# Swapping residues in a minibinder against an ArnR1-like protein

The target is a bacterial ArnR1-like winged helix-turn-helix domain-containing protein.

Target sequence: MACVADDGTLTPTARTILQRLQQPAAAATIATETGIPLFRVRSSLRELVEAGLLAESADQFRLTALGTERLAAEVHRA

Starting binder sequence: SLRRKIEYLEDLIQMKKWVLKNGLSRKVFERLFRNLKKLVERELGDDPEFMRFMEREYEKQRALIPQ

Backbone model:
């Protein structure tokens, strides 16, 4: 399951995770609150960190400046 | 780290359970593993013993999925 499509848009899963991370959270918290299975959350988080949209620290994830910017752009595409 | 290795193994097993629960095929599991393996290689690719262990565990889990 890819988190970013070829045209640069976020998949629904990636958008959901980024929206939840407007408040920093651990992977398990995201899974519980979103209903997305933990393995999908963890693989998505790793892809989003790789893409520079998230940062991980002490088992918590948070939006980077790029991630915040990308999420704002996705609101326009609703 | 040991914690990250444990997480990857947990994810592999949860992936298999999720595939079975949803009546999905071995091909779906194989695709999920390709993505997981890419992430493992990037983070832990300099640990060939763990990479080999992950491949072995993948084959065990795959064998438990019909077709």
């Amino acid at each position: 399951m890819a988190c970013v499509a070829d045209d640069g848009t976020l998949t629904p899963t990636a958008r959901t995770i980024l929206q939840r991370l407007q408040q920093p959270a651990a992977a398990a918290t995201i899974a519980t609150e979103t209903g997305i299975p933990l393995f999908r959350v963890r693989s998505s988080l790793r892809e989003l960190v790789e893409a520079g949209l998230l940062a991980e620290s002490a088992d918590q994830f948070r939006l980077t400046a790029l991630g915040t910017e990308r999420l704002a752009a996705e609101v326009h595409r609703a | 780290s040991l914690r990250r290795k444990i997480e990857y193994l947990e994810d592999l097993i949860q992936m298999k359970k999720w595939v079975l629960k949803n009546g999905l095929s071995r091909k779906v599991f194989e695709r999920l593993f390709r993505n997981l393996k890419k992430l493992v290689e990037r983070e832990l690719g300099d640990d060939p013993e763990f990479m080999r262990f992950m491949e072995r565990e993948y084959e065990k889990q795959r064998a438990l999925i019909p077709q």

All structures and binding effects here are computed predictions that only experiments could confirm.

## Trial 1

The first variant swaps the binder's R to D at position 4, E to D at position 10 and D to E at position 11. It is predicted to be far less able to bind the target.

In the starting design's first helix, R4 forms a salt bridge with target E56, E10 with target R42, and D11 with target R42 and R46. Reversing one charge and altering the reach of two carboxylates may disrupt this network, although the variant cannot be placed reliably. The starting sequence remains the working design.

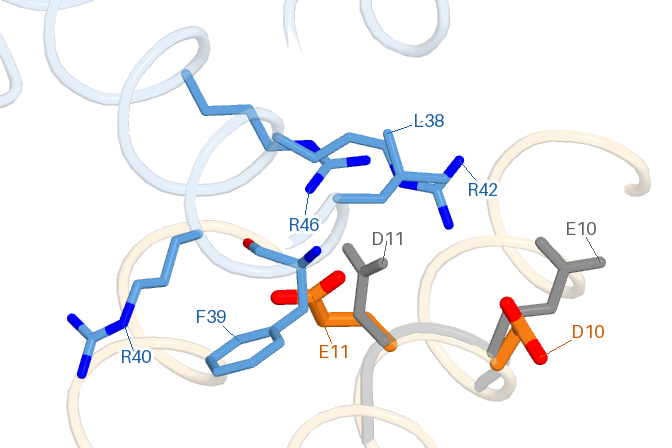
The swaps to D10 and E11 are overlaid on the earlier pose near target F39, R42 and R46, with old side chains gray, new ones orange and target residues blue. Only one of the repeated predictions is pictured each time, with dashes for its possible hydrogen bonds; the discussion ignores those that don't recur across predictions.

## Trial 2

Swapping Y to K at position 8, Q to E at position 14 and R to K at position 42 is expected to make a looser binder than the working design.

Binder E14 adds a hydrogen bond to the backbone of target F39, and K42 keeps the salt bridge with target E50. However, target R46 loses its packing against binder Y8 and its bridges to E7 and D11, which may outweigh a new bridge to binder E43. The swaps are dropped.

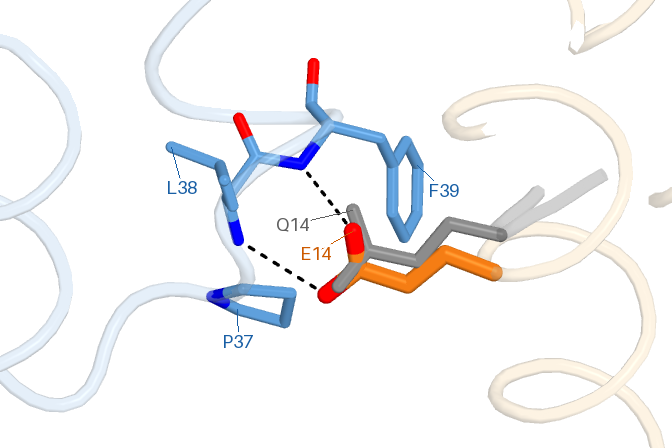
Q to E at position 14 appears beside target P37, L38 and F39.

## Trial 3

Introducing E to K at position 7 and R to G at position 42 makes predicted binding much weaker.

Binder E7 pairs with target R46, and binder R42 with target E50. Lysine would bring positive charge toward arginines, while glycine removes a charged side chain and tends to destabilize helices. No dependable pose emerges, and neither swap is kept.

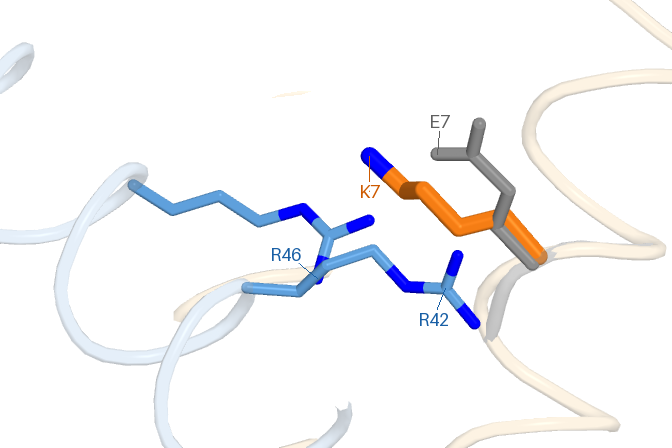
E to K at position 7 is overlaid on the earlier pose near target R42 and R46.

## Trial 4

The variant with E to L at position 7, Q to L at position 14 and L to H at position 32 is predicted to bind far worse.

Leucine cannot replace E7's salt bridge, and the other swaps alter two side chains resting against target F39. With the variant's placement uncertain, either disturbance could be responsible. The working design stands.

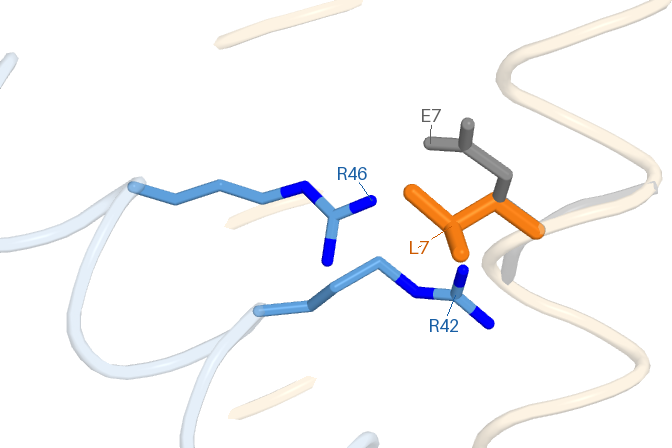
E to L at position 7 is set on the earlier pose beside target R42 and R46.

## Trial 5

Swapping Y to F at position 8, Q to H at position 14 and R to Y at position 42 is expected to leave the binder much less able to bind.

The original residues touch target R46, F39 and E50, respectively. Losing the charge opposite E50 is one plausible cost, but there is no trustworthy model of the new contacts. All three swaps are discarded.

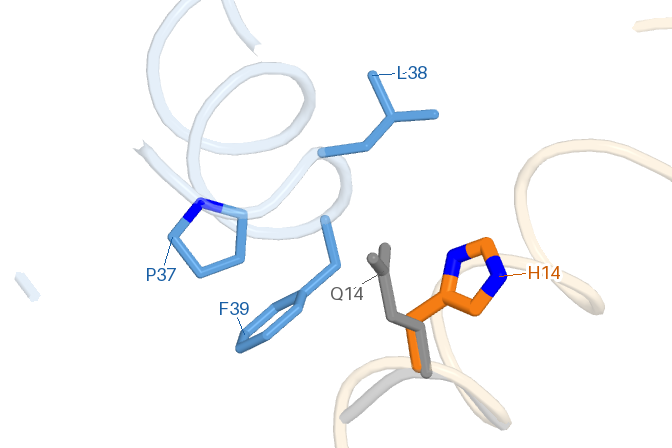
Q to H at position 14 is overlaid on the earlier pose near target P37, L38 and F39.

## Trial 6

Changing R to E at position 4 and R to A at position 42 is predicted to make a far looser binder.

Both binder arginines pair with target glutamates, E56 and E50 respectively. The swaps remove a charged anchor from each of two helices, which may explain why the variant finds no clear pose. It is set aside.

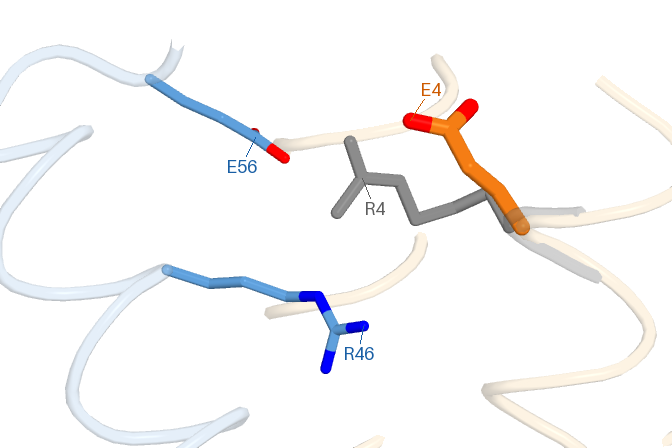
R to E at position 4 is set on the earlier pose near target R46 and E56.

## Trial 7

Adding N to H at position 35 and E to D at position 43 is expected to make binding tighter.

Neither original residue, both in the second helix, touches the target steadily. Now H35 lies against target M1 and hydrogen-bonds to target E47, while D43 meets target R46. These gains seem to outweigh the loss of binder R4's and E7's salt bridges and Y8's packing, though neither swap can be credited alone. This variant becomes the working design.

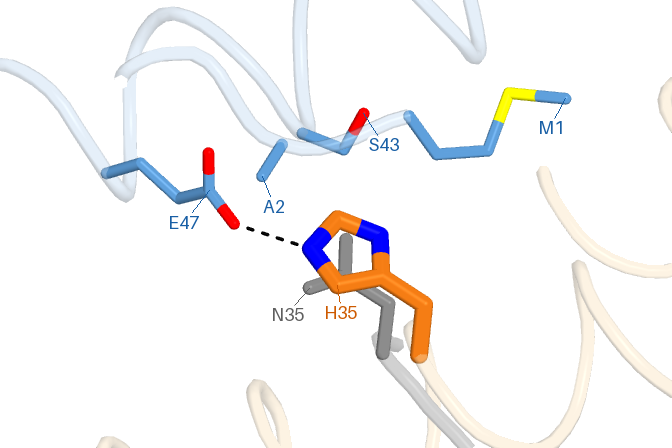
N to H at position 35 appears with target M1, A2, S43 and E47.

## Trial 8

The variant with R to N at position 3 and D to Y at position 11 is predicted to bind much worse.

Binder R3 pairs with target D59, while D11 touches target F39 and pairs with target R42. Both charges disappear, and tyrosine may be too bulky for the aspartate's space. The variant has no reliable pose and is dropped.

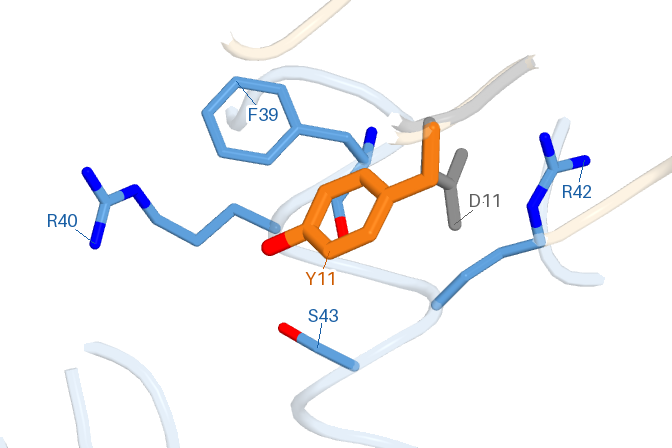
D to Y at position 11 is overlaid on the earlier pose near target F39, R42 and S43.

## Trial 9

Swapping L to Q at position 39 and F to Y at position 53 is expected to leave the binder about as able to bind as before.

Binder L39 rests against target S43 and E47, whereas glutamine hydrogen-bonds to target S43 and R46. Position 53, in the third helix, makes no lasting contact either way. Some first-helix contacts return, but binder W18 leaves target P37. The extra hydrogen bonds bring no net predicted gain, so the working design stands.

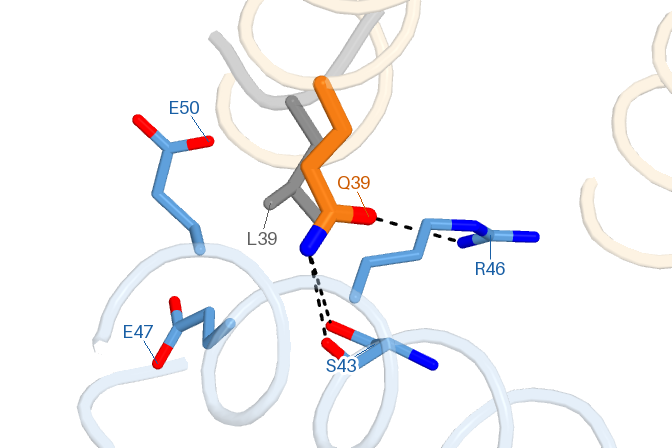
L to Q at position 39 appears with target S43, R46, E47 and E50.

## Trial 10

Changing E to K at position 7 and M to K at position 15 is predicted to make the binder far looser.

Binder E7 lies against target R42, and M15 against target F39. Two lysines would approach an arginine-rich surface, one replacing a nonpolar partner of the aromatic ring. Repulsion is plausible, though the pose is unresolved. Neither swap is retained.

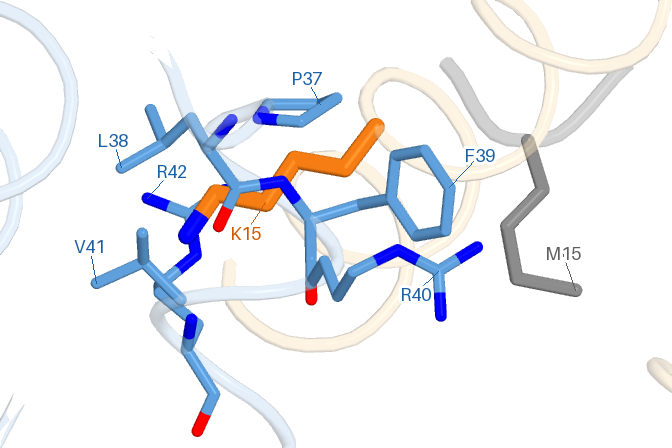
M to K at position 15 is set on the earlier pose near target F39, R40 and R42.

## Trial 11

Introducing D to M at position 11 and H to K at position 35 greatly weakens predicted binding.

Methionine cannot reproduce D11's salt bridge with target R42, and lysine may fit less well than histidine against target M1 and E47. No convincing complex is predicted, and the working design is unchanged.

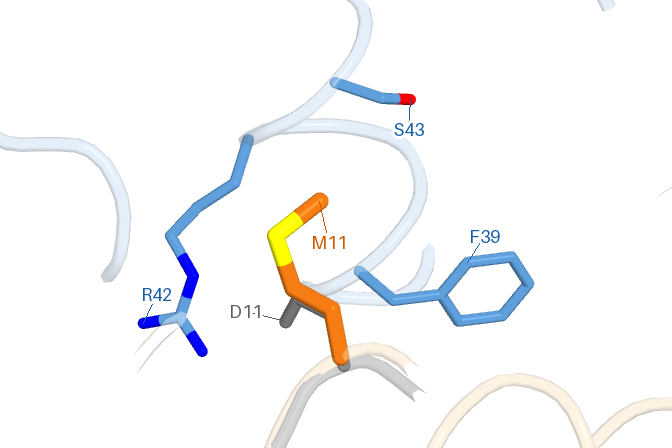
D to M at position 11 is overlaid on the earlier pose near target F39, R42 and S43.

## Trial 12

The variant with L to Q at position 39 and V to A at position 40 is predicted to bind the target better.

Replacing leucine's packing, Q39 hydrogen-bonds to target R46 and the backbone of target S43. Binder Y8 also hydrogen-bonds to R46, R4 regains target E56, and R3 rests against target D59, although W18 leaves target P37.

Position 40 has no steady target contact before or after. Since the same glutamine brings no predicted gain in trial 9, its companion swap appears to matter, perhaps through packing within the binder. Both swaps enter the working design.

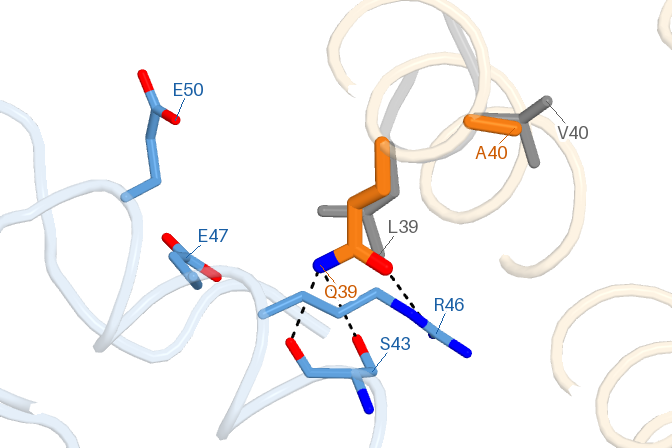
The swaps to Q39 and A40 appear with target S43, R46, E47 and E50.

## Trial 13

Swapping D to N at position 11, W to M at position 18 and L to F at position 32 is expected to leave the binder far less able to bind.

Asparagine resembles D11 in shape but lacks the charge that engages target R42 and R46. Methionine offers less surface than W18 to target F39 and R40, while L32 has no steady contact to lose. The variant cannot be positioned with confidence and is discarded.

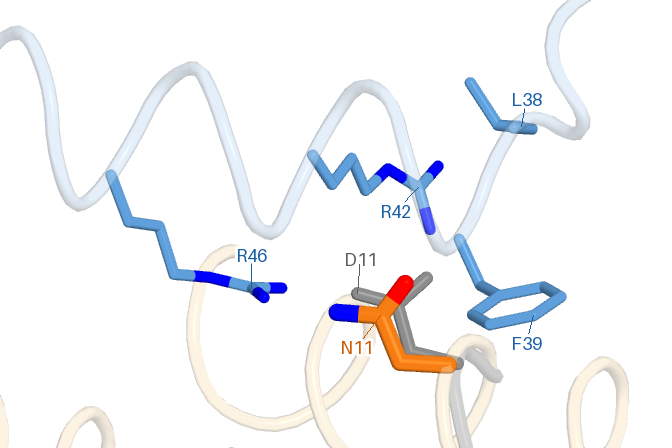
D to N at position 11 is set on the earlier pose near target F39, R42 and R46.

## Trial 14

Changing R to H at position 4, E to R at position 7 and M to E at position 15 is predicted to make a much looser binder.

The pose is uncertain, but the old contacts suggest three costs: a lost bridge to target E56, a like charge beside target R42, and a carboxylate against target F39. The working design stands.

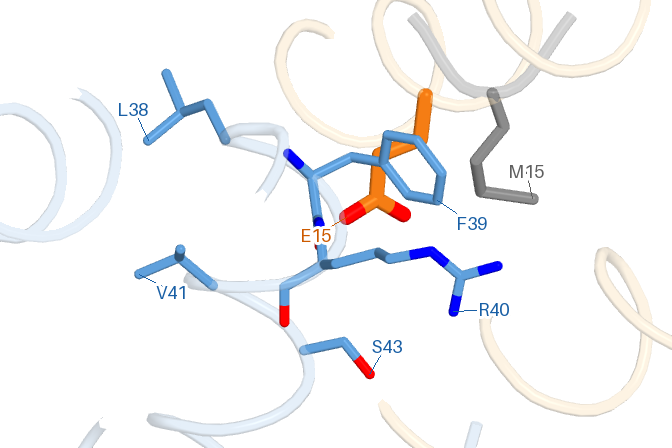
M to E at position 15 is overlaid on the earlier pose near target F39, R40 and S43.

## Trial 15

Adding M to I at position 15, R to A at position 31 and R to K at position 42 makes little difference to predicted binding.

Isoleucine preserves methionine's nonpolar contact with target F39, and position 31 holds no contact in either form. Lysine forms a salt bridge with target E50, which the arginine only grazes, without a net predicted benefit. The swaps are not carried forward.

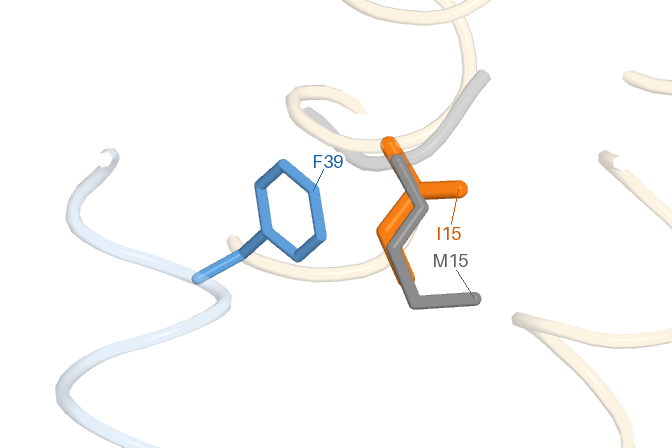
M to I at position 15 appears beside target F39.

## Trial 16

The variant with L to I at position 9, K to D at position 17 and L to F at position 44 is predicted to bind the target better.

None of these positions touches the target consistently, before or after, so contacts do not explain the result. Altered helix packing or less positive charge might contribute. All three swaps join the working design.

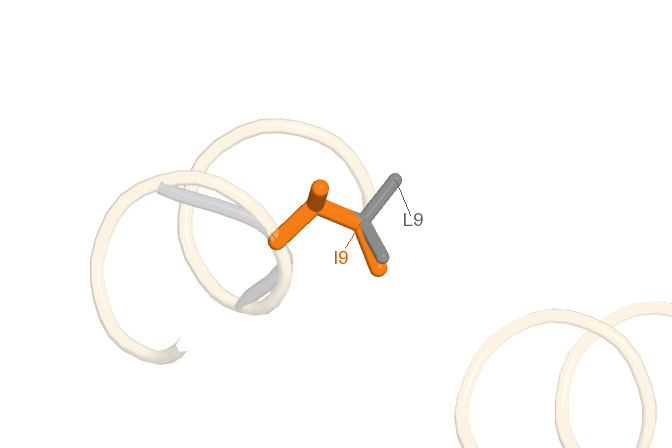
L to I at position 9 is shown, with no target residue near enough to draw.

## Trial 17

Swapping K to R at position 38 and M to L at position 54 is expected to leave the binder about equally able to bind.

These conservative swaps, in the second and third helices, preserve charge and hydrophobicity. Neither the old nor the new residues engage the target steadily, and the working design stays as it is.

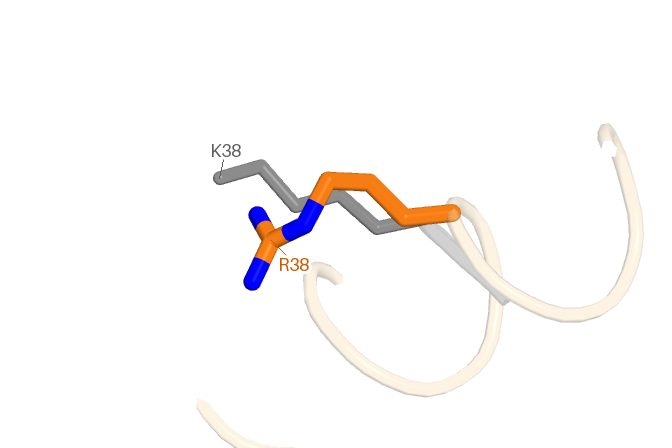
K to R at position 38 is shown, with no target residue within drawing range.

## Trial 18

Changing R to K at position 4, D to E at position 11 and L to M at position 32 is predicted to make the binder far looser.

Every charge is preserved, yet no reliable pose remains. Glutamate may be too long for D11's place among target F39, R42 and R46, consistent with trial 1. Replacing R4, the partner of target E56, or the noncontacting L32 could also matter. The variant is dropped.

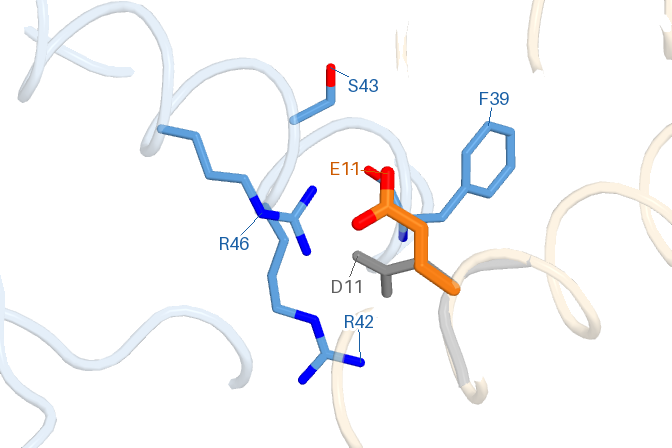
D to E at position 11 is set on the earlier pose near target F39, R42 and R46.

## Trial 19

Introducing E to M at position 7 and R to E at position 42 is expected to make binding weaker.

Methionine maintains E7's packing against target R42, though without the complementary charge. At binder position 42, an arginine touching target E50 gives way to a glutamate that presumably repels it. Neither swap is kept.

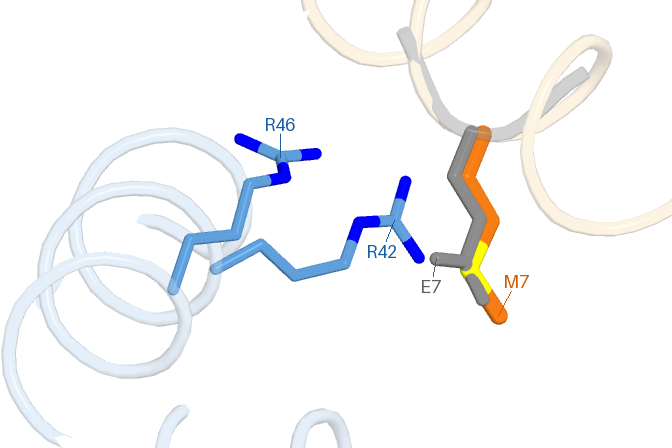
E to M at position 7 appears beside target R42 and R46.

## The resulting design and the target's preferences

The best design overall comes from trial 16 and is predicted to bind far better than the start. It carries I9, D17, H35, Q39, A40, D43 and F44.

Final sequence: SLRRKIEYIEDLIQMKDWVLKNGLSRKVFERLFRHLKKQAERDFGDDPEFMRFMEREYEKQRALIPQ

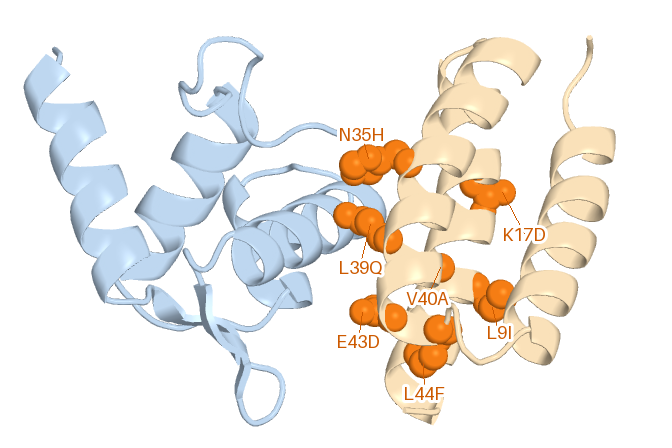
The final complex shows the target in pale blue and the binder in pale orange, with side chains that differ from the start as orange spheres.

The predictions favor an acidic first helix facing target R42 and R46, built from binder E7, E10 and D11. The short aspartate at position 11 bridges both arginines, and every variant replacing it fares far worse, although each includes other swaps. Around target F39, the models favor packing from binder Q14, the broad ring of W18 and a nonpolar residue at position 15, either methionine or isoleucine.

On the second helix, the favored design has side chains that both pack and hydrogen-bond: H35 by target M1 and S43, and Q39 by target S43 and R46. Binder Y8 also rests against target R46, while basic residues at binder positions 4 and 42 face target E56 and E50.

As far as grouped swaps can show, the predictions argue against positive charge at binder position 7, either charge at 15, acids at 4 or 42, and changes to the length or charge of D11.